The target is a SnoaL-like domain-containing protein from Pseudomonadota.

Target sequence: MDKEEIRKIFSLLLVDHNPEEFFKYCTDDVKFILHPKHVAAGIYDKKSIFNLFEHLAKSFPHWSETIEKIYHDKEERIFITVSRGKSSTIQDLWDVHFLYYNEKNKIYRIEERIDTLHLAEGNIGPRI

Starting binder sequence: MTYEEKSEALNRLFRILLRKASDEEDDNPFSTKMFKEFDKLWDKFDDGDLTEEDLEKFSKKIR

Folding the sequences together gives this model.
């Protein structure tokens, strides 16, 4: 798997907001890890992350992310994406994802690291 | 350092990496290594094991 392939695959989620199509490139037991210091932190499977995405879409209308850089660790099979996100309520939010894939080129783990000082200043919506 | 001070220090280091990433060309192996090391540093914070020394050592690498 190369960087242009992962850009297309991950854009299904980040740009097209089509998690069902994105999940076709994931293992059945894929985990999403959203790291602490914001209200949505936790470990999510396909169903729970889908429900979270529906909830966040209501809180952040017109959310979009642009992938600005992709780094690739071929030995450990990790892509690291650096993106900027925006919505009607927040601008220029840096968001980093670590995408782990297996030898069959299926994504099995996605970790998010987000600029939490920016979130605390602005506008993470209602708390769970 | 308190929990909150460590959290803020981590996020400031994160912003340094992100600013560097925005200024560089694609395919930087050093940045790949530093993002991976930062991810592990954040795991230590989550586990309650992050020290000031950990933060200082990483800061020197990315300056």
């Amino acid at each position: 798997m190369d960087k242009e392939e992962i850009r297309k695959i991950f854009s299904l989620l980040l740009v097209d907001h089509n998690p069902e199509e994105f999940f076709k490139y994931c293992t059945d037991d894929v985990k999403f890890i959203l790291h602490p210091k914001h209200v949505a932190a936790g470990i999510y499977d396909k169903k729970s992350i889908f429900n979270l995405f529906e909830h966040l879409a209501k809180s952040f209308p017109h959310w979009s992310e642009t992938i600005e850089k992709i780094y690739h660790d071929k030995e450990e099979r990790i892509f690291i994406t650096v993106s900027r996100g925006k919505s009607s309520t927040i601008q220029d939010l840096w968001d980093v994802h670590f995408l782990y894939y297996n030898e069959k080129n299926k994504i099995y783990r996605i970790e998010e690291r987000i600029d939490t000082l920016h979130l605390a200043e602005g506008n993470i919506g209602p708390r769970i | 350092m308190t929990y909150e001070e460590k959290s803020e220090a981590l996020n400031r280091l994160f912003r340094i990496l992100l600013r560097k990433a925005s200024d560089e060309e694609d395919d930087n192996p050093f940045s790949t290594k530093m993002f991976k090391e930062f991810d592990k540093l954040w795991d230590k914070f989550d586990d309650g094991d992050l020290t000031e020394e950990d933060l200082e050592k990483f800061s020197k690498k990315i300056r």

Nothing here comes from measurement; every structure and outcome is predicted.

## Round 1: positions 11 and 24

Does Asn11Arg + Glu24Phe gain or lose affinity against the parent, the best design so far? The binder's Asn11 hydrogen-bonds to target Asp115 and Thr116, and its Glu24 to target Lys69 and Tyr71.

Prediction: It loses a great deal. No reliable binding pose emerges, perhaps because the bulkier side chains disrupt those bonds.

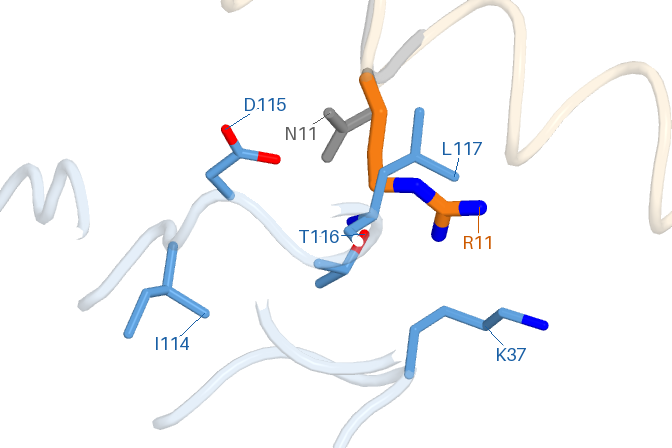
Asn11Arg overlaid on the parent's pose near target Asp115 and Thr116, with the old side chain gray, the new orange and target residues blue. Dashes in these pictures mark polar contacts in a single prediction; a bond that most other predictions lack is treated as absent in the text.

## Round 2: positions 14 and 35

How would the binder fare with Phe14Tyr + Phe35Trp? Phe14, in its first helix, lies against target Val96 and Arg113 through Asp115. Phe35, in its second, covers target Tyr71, Ile80, Val82, Val96 and Phe98.

Prediction: Likely far worse than the parent. The complex becomes uncertain, suggesting little room here for larger, more polar rings.

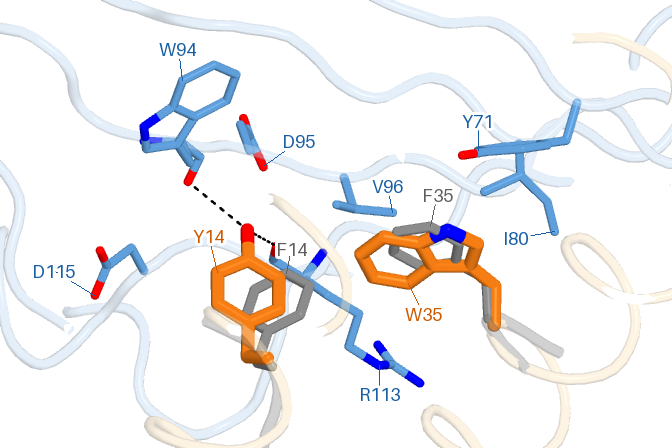
Phe14Tyr + Phe35Trp near target Tyr71, Ile80, Val96 and Arg113.

## Round 3: positions 24 and 27

Would binding be better or worse after Glu24Tyr + Asp27Glu? In the binder's loop, Glu24 hydrogen-bonds to target Tyr71 and Asp27 forms a salt bridge with target Lys3.

Prediction: Much worse, with no dependable pose. Both variants with an aromatic at 24 fall sharply, though neither isolates it.

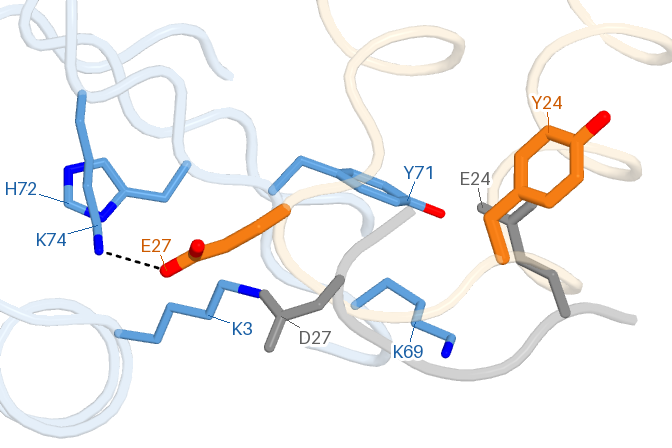
Glu24Tyr + Asp27Glu near target Lys3, Lys69 and Tyr71.

## Round 4: positions 15 and 35

Does Arg15Met + Phe35Ile raise or lower affinity? Binder Arg15 pairs with target Asp115, while Phe35 covers the hydrophobic patch around target Val82.

Prediction: It drops sharply, and the binder's placement is unclear. Methionine cannot form the salt bridge, and isoleucine probably covers less of the patch.

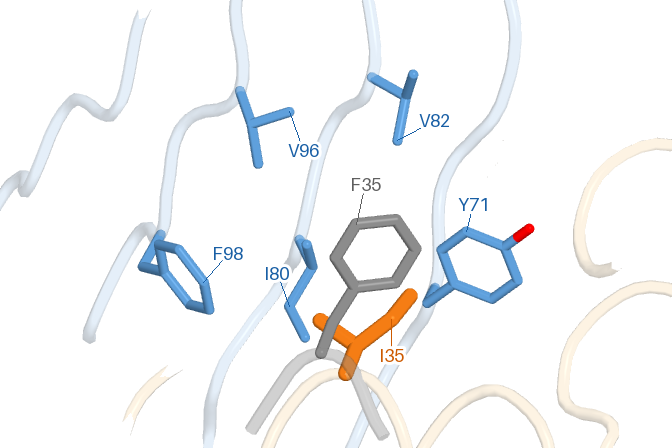
Phe35Ile beside target Tyr71, Ile80, Val82, Val96 and Phe98.

## Round 5: positions 18 and 42

How would a binder carrying Leu18Val + Trp42Tyr compare? Leu18 rests on target Trp94, and Trp42 on target Arg113.

Prediction: Likely far below the parent. Both side chains shrink, but without a trustworthy pose, contacts cannot explain the loss.

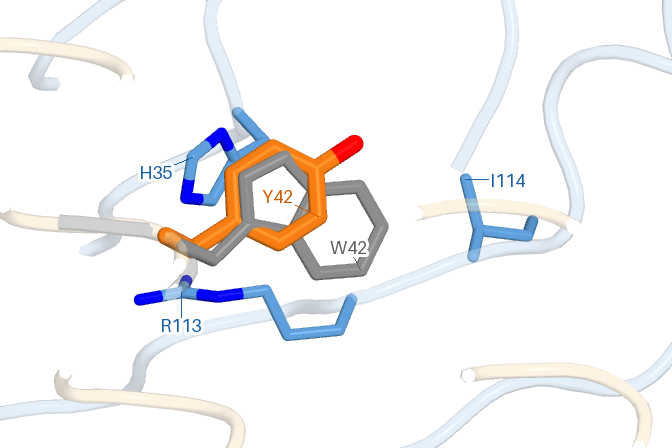
Trp42Tyr near target His35, Arg113 and Ile114.

## Round 6: positions 14 and 19

Would Phe14Gln + Arg19Glu help or hurt? Binder Phe14 sits against target Val96 and Arg113 through Asp115; Arg19 has no lasting contact.

Prediction: It hurts binding. Gln14 hydrogen-bonds to the target's Arg113 backbone and Glu19 reaches target Trp94, but binder Asn11 loses hydrogen bonds. The new contacts seem poor compensation for the ring's packing.

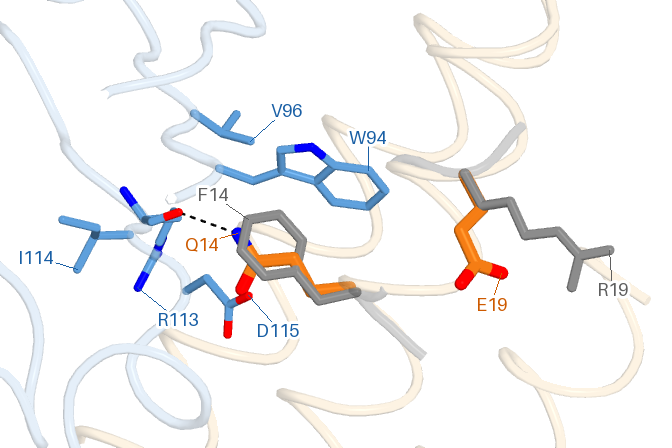
Phe14Gln + Arg19Glu near target Trp94, Val96 and Arg113.

## Round 7: positions 18 and 26

Does Leu18Ala + Asp26Ile gain or lose affinity? Binder Leu18 touches target Trp94, while Asp26 only grazes target Lys3, Glu68 and Lys69.

Prediction: It loses heavily, leaving the pose unresolved. Alanine may be too short to pack, and isoleucine may suit the charged surroundings poorly.

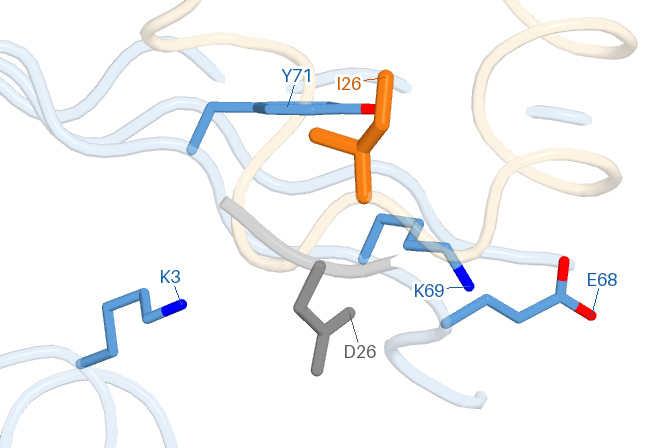
Asp26Ile overlaid on the parent's pose near target Lys3, Glu68 and Lys69.

## Round 8: positions 25 and 31

How would the binder fare with Glu25Asp + Ser31Asp? Glu25 brushes target Lys69, and Ser31 sits against target Tyr71.

Prediction: Likely much worse, with no convincing complex. Pressing a carboxylate against the tyrosine ring is one possible cost.

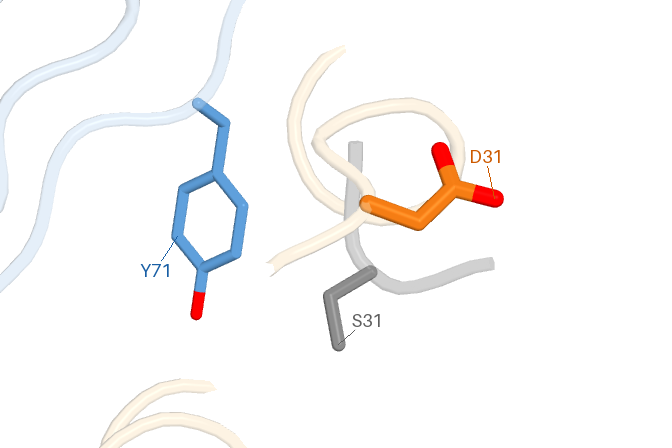
Ser31Asp overlaid on the parent's pose beside target Tyr71.

## Round 9: positions 39 and 42

Would binding be better or worse after Asp39Asn + Trp42Tyr? Binder Asp39 touches target Phe98 and pairs with Arg113, but lies near the target's like-charged Glu111. Binder Trp42 leans on Arg113.

Prediction: Better, and this becomes the parent. Asn39 hydrogen-bonds to target Glu111 and Arg113, while Tyr42 keeps the Arg113 contact and bonds to target His35. Trading repulsion for a hydrogen bond plausibly helps. Tyr42 also appeared in round 5, so its effect may depend on its company.

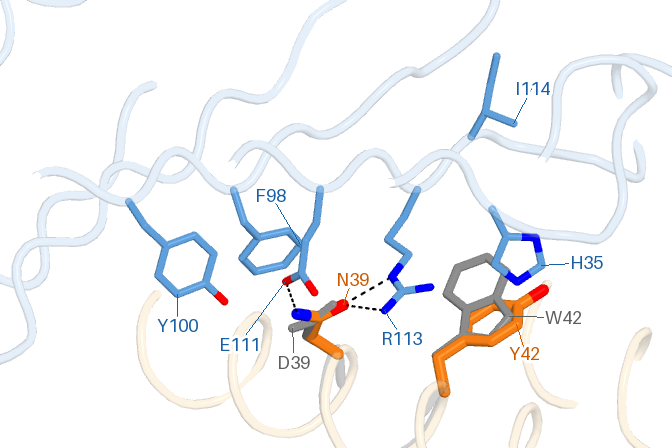
Asp39Asn + Trp42Tyr near target His35, Glu111 and Arg113.

## Round 10: positions 26 and 43

Does Asp26Glu + Asp43Trp raise or lower affinity? Binder Asp26 now touches target Lys69, and Asp43 pairs with target Arg113 while lying close to Glu111.

Prediction: It falls steeply. Glu26 finds no stable partner, and Trp43 reaches target Tyr100, Arg109 and Glu111. The binder shifts, costing its Asn11 and Phe14 some packing, which may outweigh the new contacts.

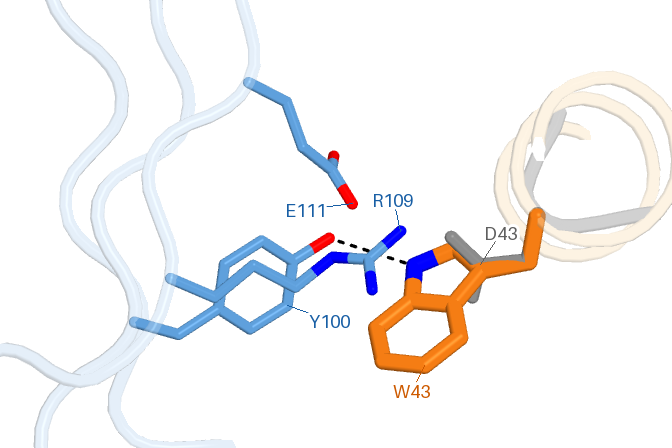
Asp43Trp near target Tyr100, Arg109 and Glu111, with the parent overlaid on the new pose.

## Round 11: positions 18 and 46

How would a binder carrying Leu18Val + Asp46Val compare? Leu18 touches target Trp94; Asp46 touches target Pro36 and pairs with Arg113.

Prediction: Likely better, so both substitutions carry forward. Val46 stays on Pro36, and Val18 contacts target Val82 as well as Trp94. Binder Phe14 and Ala21 also gain packing, suggesting a snugger first helix. Given round 5, Val18 cannot simply take the credit.

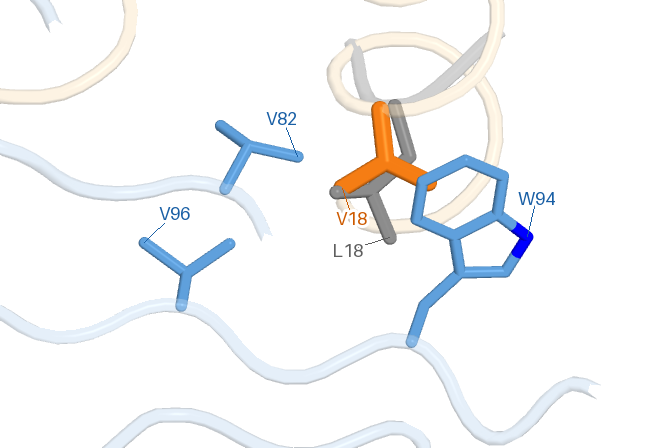
Leu18Val beside target Val82, Trp94 and Val96.

## Round 12: positions 15 and 43

Would Arg15Val + Asp43Glu help or hurt? Binder Arg15 contacts target Leu117 and pairs with Asp115, while binder Asp43 pairs with target Arg113.

Prediction: It weakens binding. Val15 hardly reaches Asp115, and Glu43 sits near the target's negative Glu111. Losing the salt bridges is the likely cost.

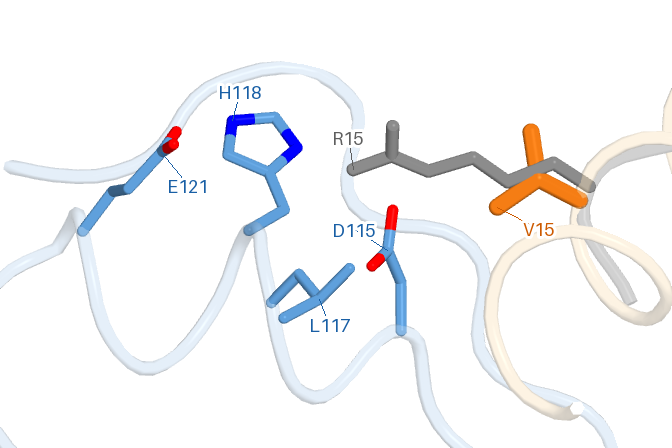
Arg15Val near target Asp115, Leu117 and Glu121.

## Round 13: positions 26 and 43

Does Asp26Glu + Asp43Trp gain or lose affinity on the current parent? Here binder Asp26 has no regular partner, and Asp43 pairs with target Arg113.

Prediction: It gains, becoming the new parent. Glu26 contacts target Lys3 and Lys69 and forms a salt bridge with target Arg7. Trp43 lies against target Ile33 and hydrogen-bonds to Glu111. This pair shifted the binder in round 10, so Val18 and Val46, added since, may help accommodate it.

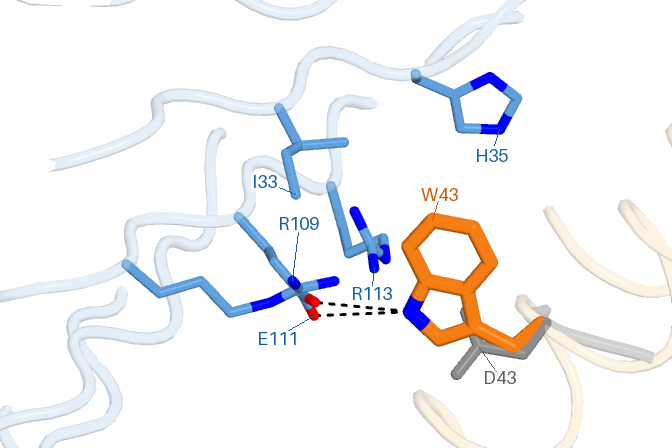
Asp43Trp near target Ile33, Glu111 and Arg113.

## Round 14: positions 14 and 35

How would the binder fare with Phe14Gln + Phe35Tyr? Together these phenylalanines cover the target's hydrophobic strand surface, including Ile80, Val82, Trp94 and Val96.

Prediction: Likely far worse. The pose moves, Gln14 just skims target Arg113, and Tyr35 bonds to that arginine while keeping only its packing on target Phe98. Polar groups seem ill suited to this surface.

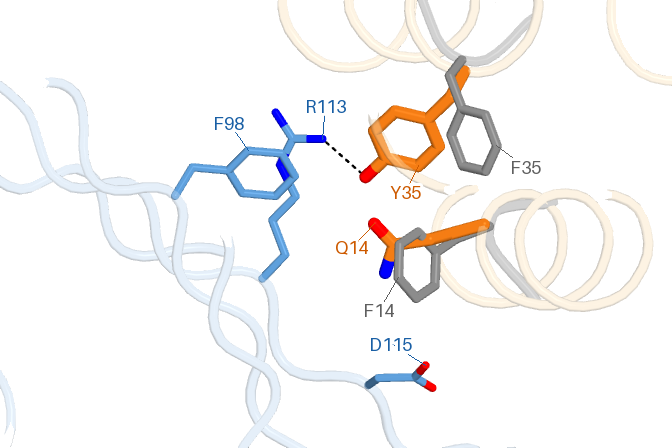
Phe14Gln + Phe35Tyr near target Phe98, Arg113 and Asp115, with the parent overlaid on the new pose.

## Round 15: positions 11 and 24

Would binding be better or worse after Asn11Gln + Glu24Ser? Binder Asn11 hydrogen-bonds to target Asp115 and Thr116, and Glu24 to target Tyr71.

Prediction: Worse. Gln11 bonds to the target's Ile114 backbone instead, and Ser24 loses the Tyr71 bond. Side-chain length probably matters for placing these polar groups.

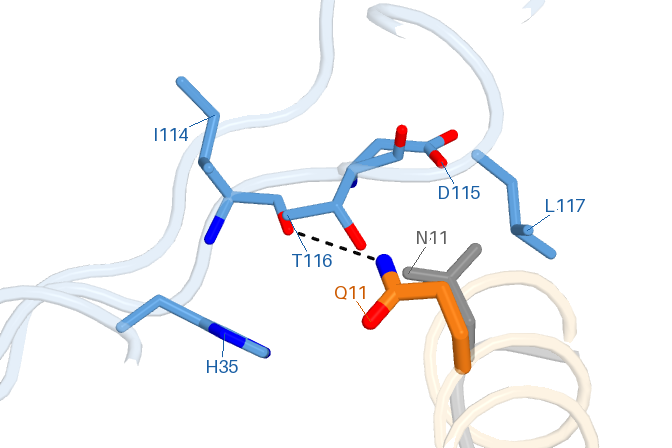
Asn11Gln near target Ile114, Asp115 and Thr116.

## Round 16: positions 21 and 35

Does Ala21Gln + Phe35Met raise or lower affinity? Binder Ala21 nestles against target Tyr71 and Val82, which Phe35 also covers.

Prediction: It drops substantially. Gln21 hydrogen-bonds to Tyr71 but leaves Val82, and Met35 misses both Val82 and target Phe98. Binder Val18 leaves Val82 too, so poorer hydrophobic coverage is the likely cause.

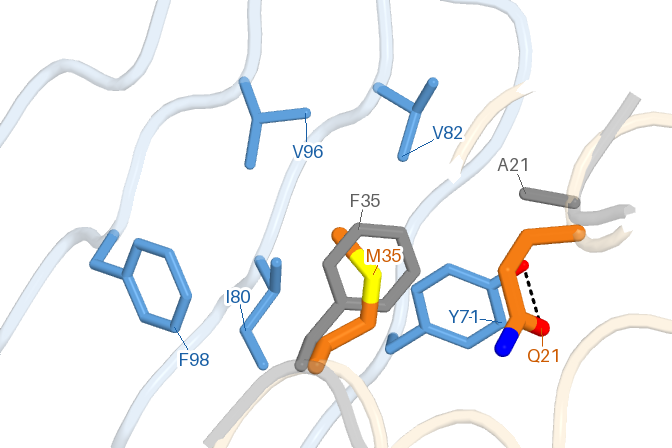
Ala21Gln + Phe35Met near target Tyr71, Val82 and Phe98.

## Round 17: positions 11 and 15

How would a binder carrying Asn11Ser + Arg15His compare? Asn11 hydrogen-bonds to target Asp115 and Thr116; Arg15 forms salt bridges with target Asp115 and Glu121.

Prediction: Likely worse than the parent. Ser11 only touches target Leu117, and His15 makes just a hydrogen bond to Asp115. Shorter, mostly neutral side chains apparently cannot sustain this network.

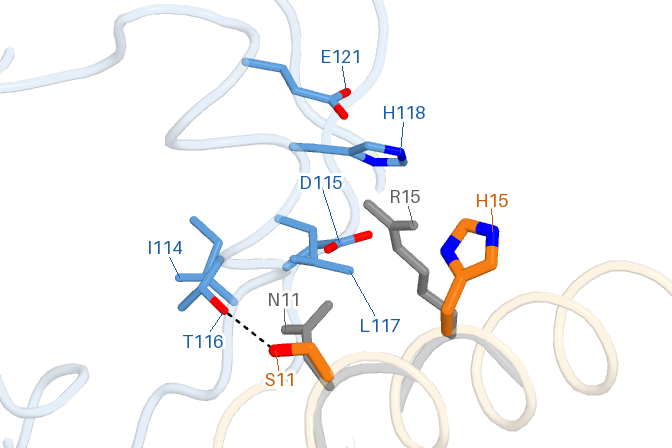
Asn11Ser + Arg15His near target Asp115, Thr116, Leu117 and Glu121.

## Round 18: positions 8 and 26

Would Glu8Gln + Glu26Gln help or hurt? Binder Glu8 touches target Leu117, and Glu26 pairs with target Arg7.

Prediction: Neither; binding should be similar, and the parent stays. Gln8 keeps its contact, while Gln26 drifts free, suggesting the Arg7 salt bridge contributes little.

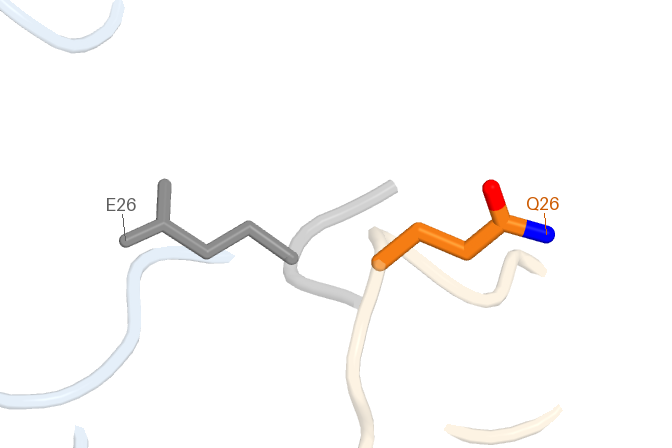
Glu26Gln, with the parent overlaid on the new pose and no target residue near enough to draw.

## Round 19: positions 22 and 28

Does Ser22Glu + Asn28Gln gain or lose affinity? Binder Ser22 touches target Trp94 and makes a backbone hydrogen bond with target Lys69; Asn28 grazes target Tyr71.

Prediction: Neither; affinity is roughly conserved, and the parent stays. Glu22 keeps those contacts and adds a salt bridge to target Arg84, perhaps too exposed to matter. Gln28 remains peripheral.

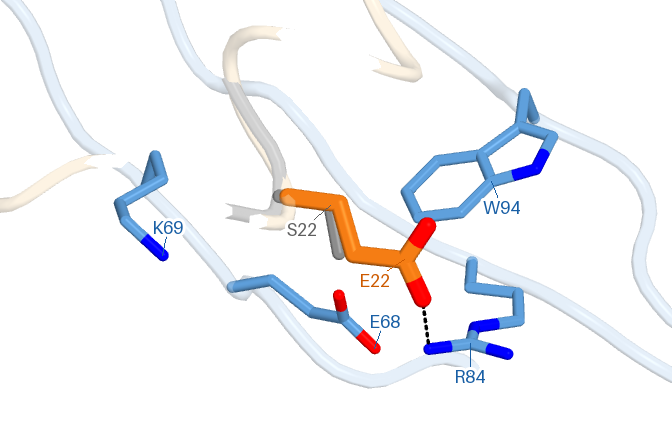
Ser22Glu near target Lys69, Arg84 and Trp94.

## What the predictions favor

The best design comes from round 13 and carries Leu18Val + Asp26Glu + Asp39Asn + Trp42Tyr + Asp43Trp + Asp46Val. It is predicted to bind far better than the starting binder, with a confidently modelled interface.

Final binder sequence: MTYEEKSEALNRLFRILVRKASDEEEDNPFSTKMFKEFNKLYWKFVDGDLTEEDLEKFSKKIR

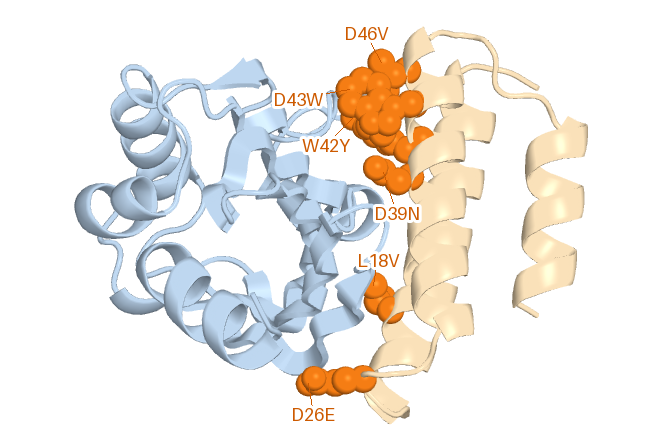
The final complex, with the target pale blue, the binder pale orange and substituted side chains as orange spheres.

The predictions favor covering the target's hydrophobic strands with binder Phe14 and Phe35, flanked by compact Val18 and Ala21. They favor binder Asn11 and Arg15 against the target's Asp115, Thr116 and Glu121, and binder Glu24 at target Tyr71. Along the second helix, they prefer neutral hydrogen-bonding groups to acids near target Glu111: the binder's Asn39 and Trp43, accompanied by its Tyr42 at target His35 and Val46 at target Pro36. Binder positions 8, 22, 26 and 28 tolerate some polar alternatives.

Avoid replacing either phenylalanine, resizing Asn11 or Glu24, or removing Arg15's charge, since every such variant is predicted to bind worse. Substitutions always come in pairs, however, so individual effects remain inferences, and the same pair can be predicted to hurt one parent and help another.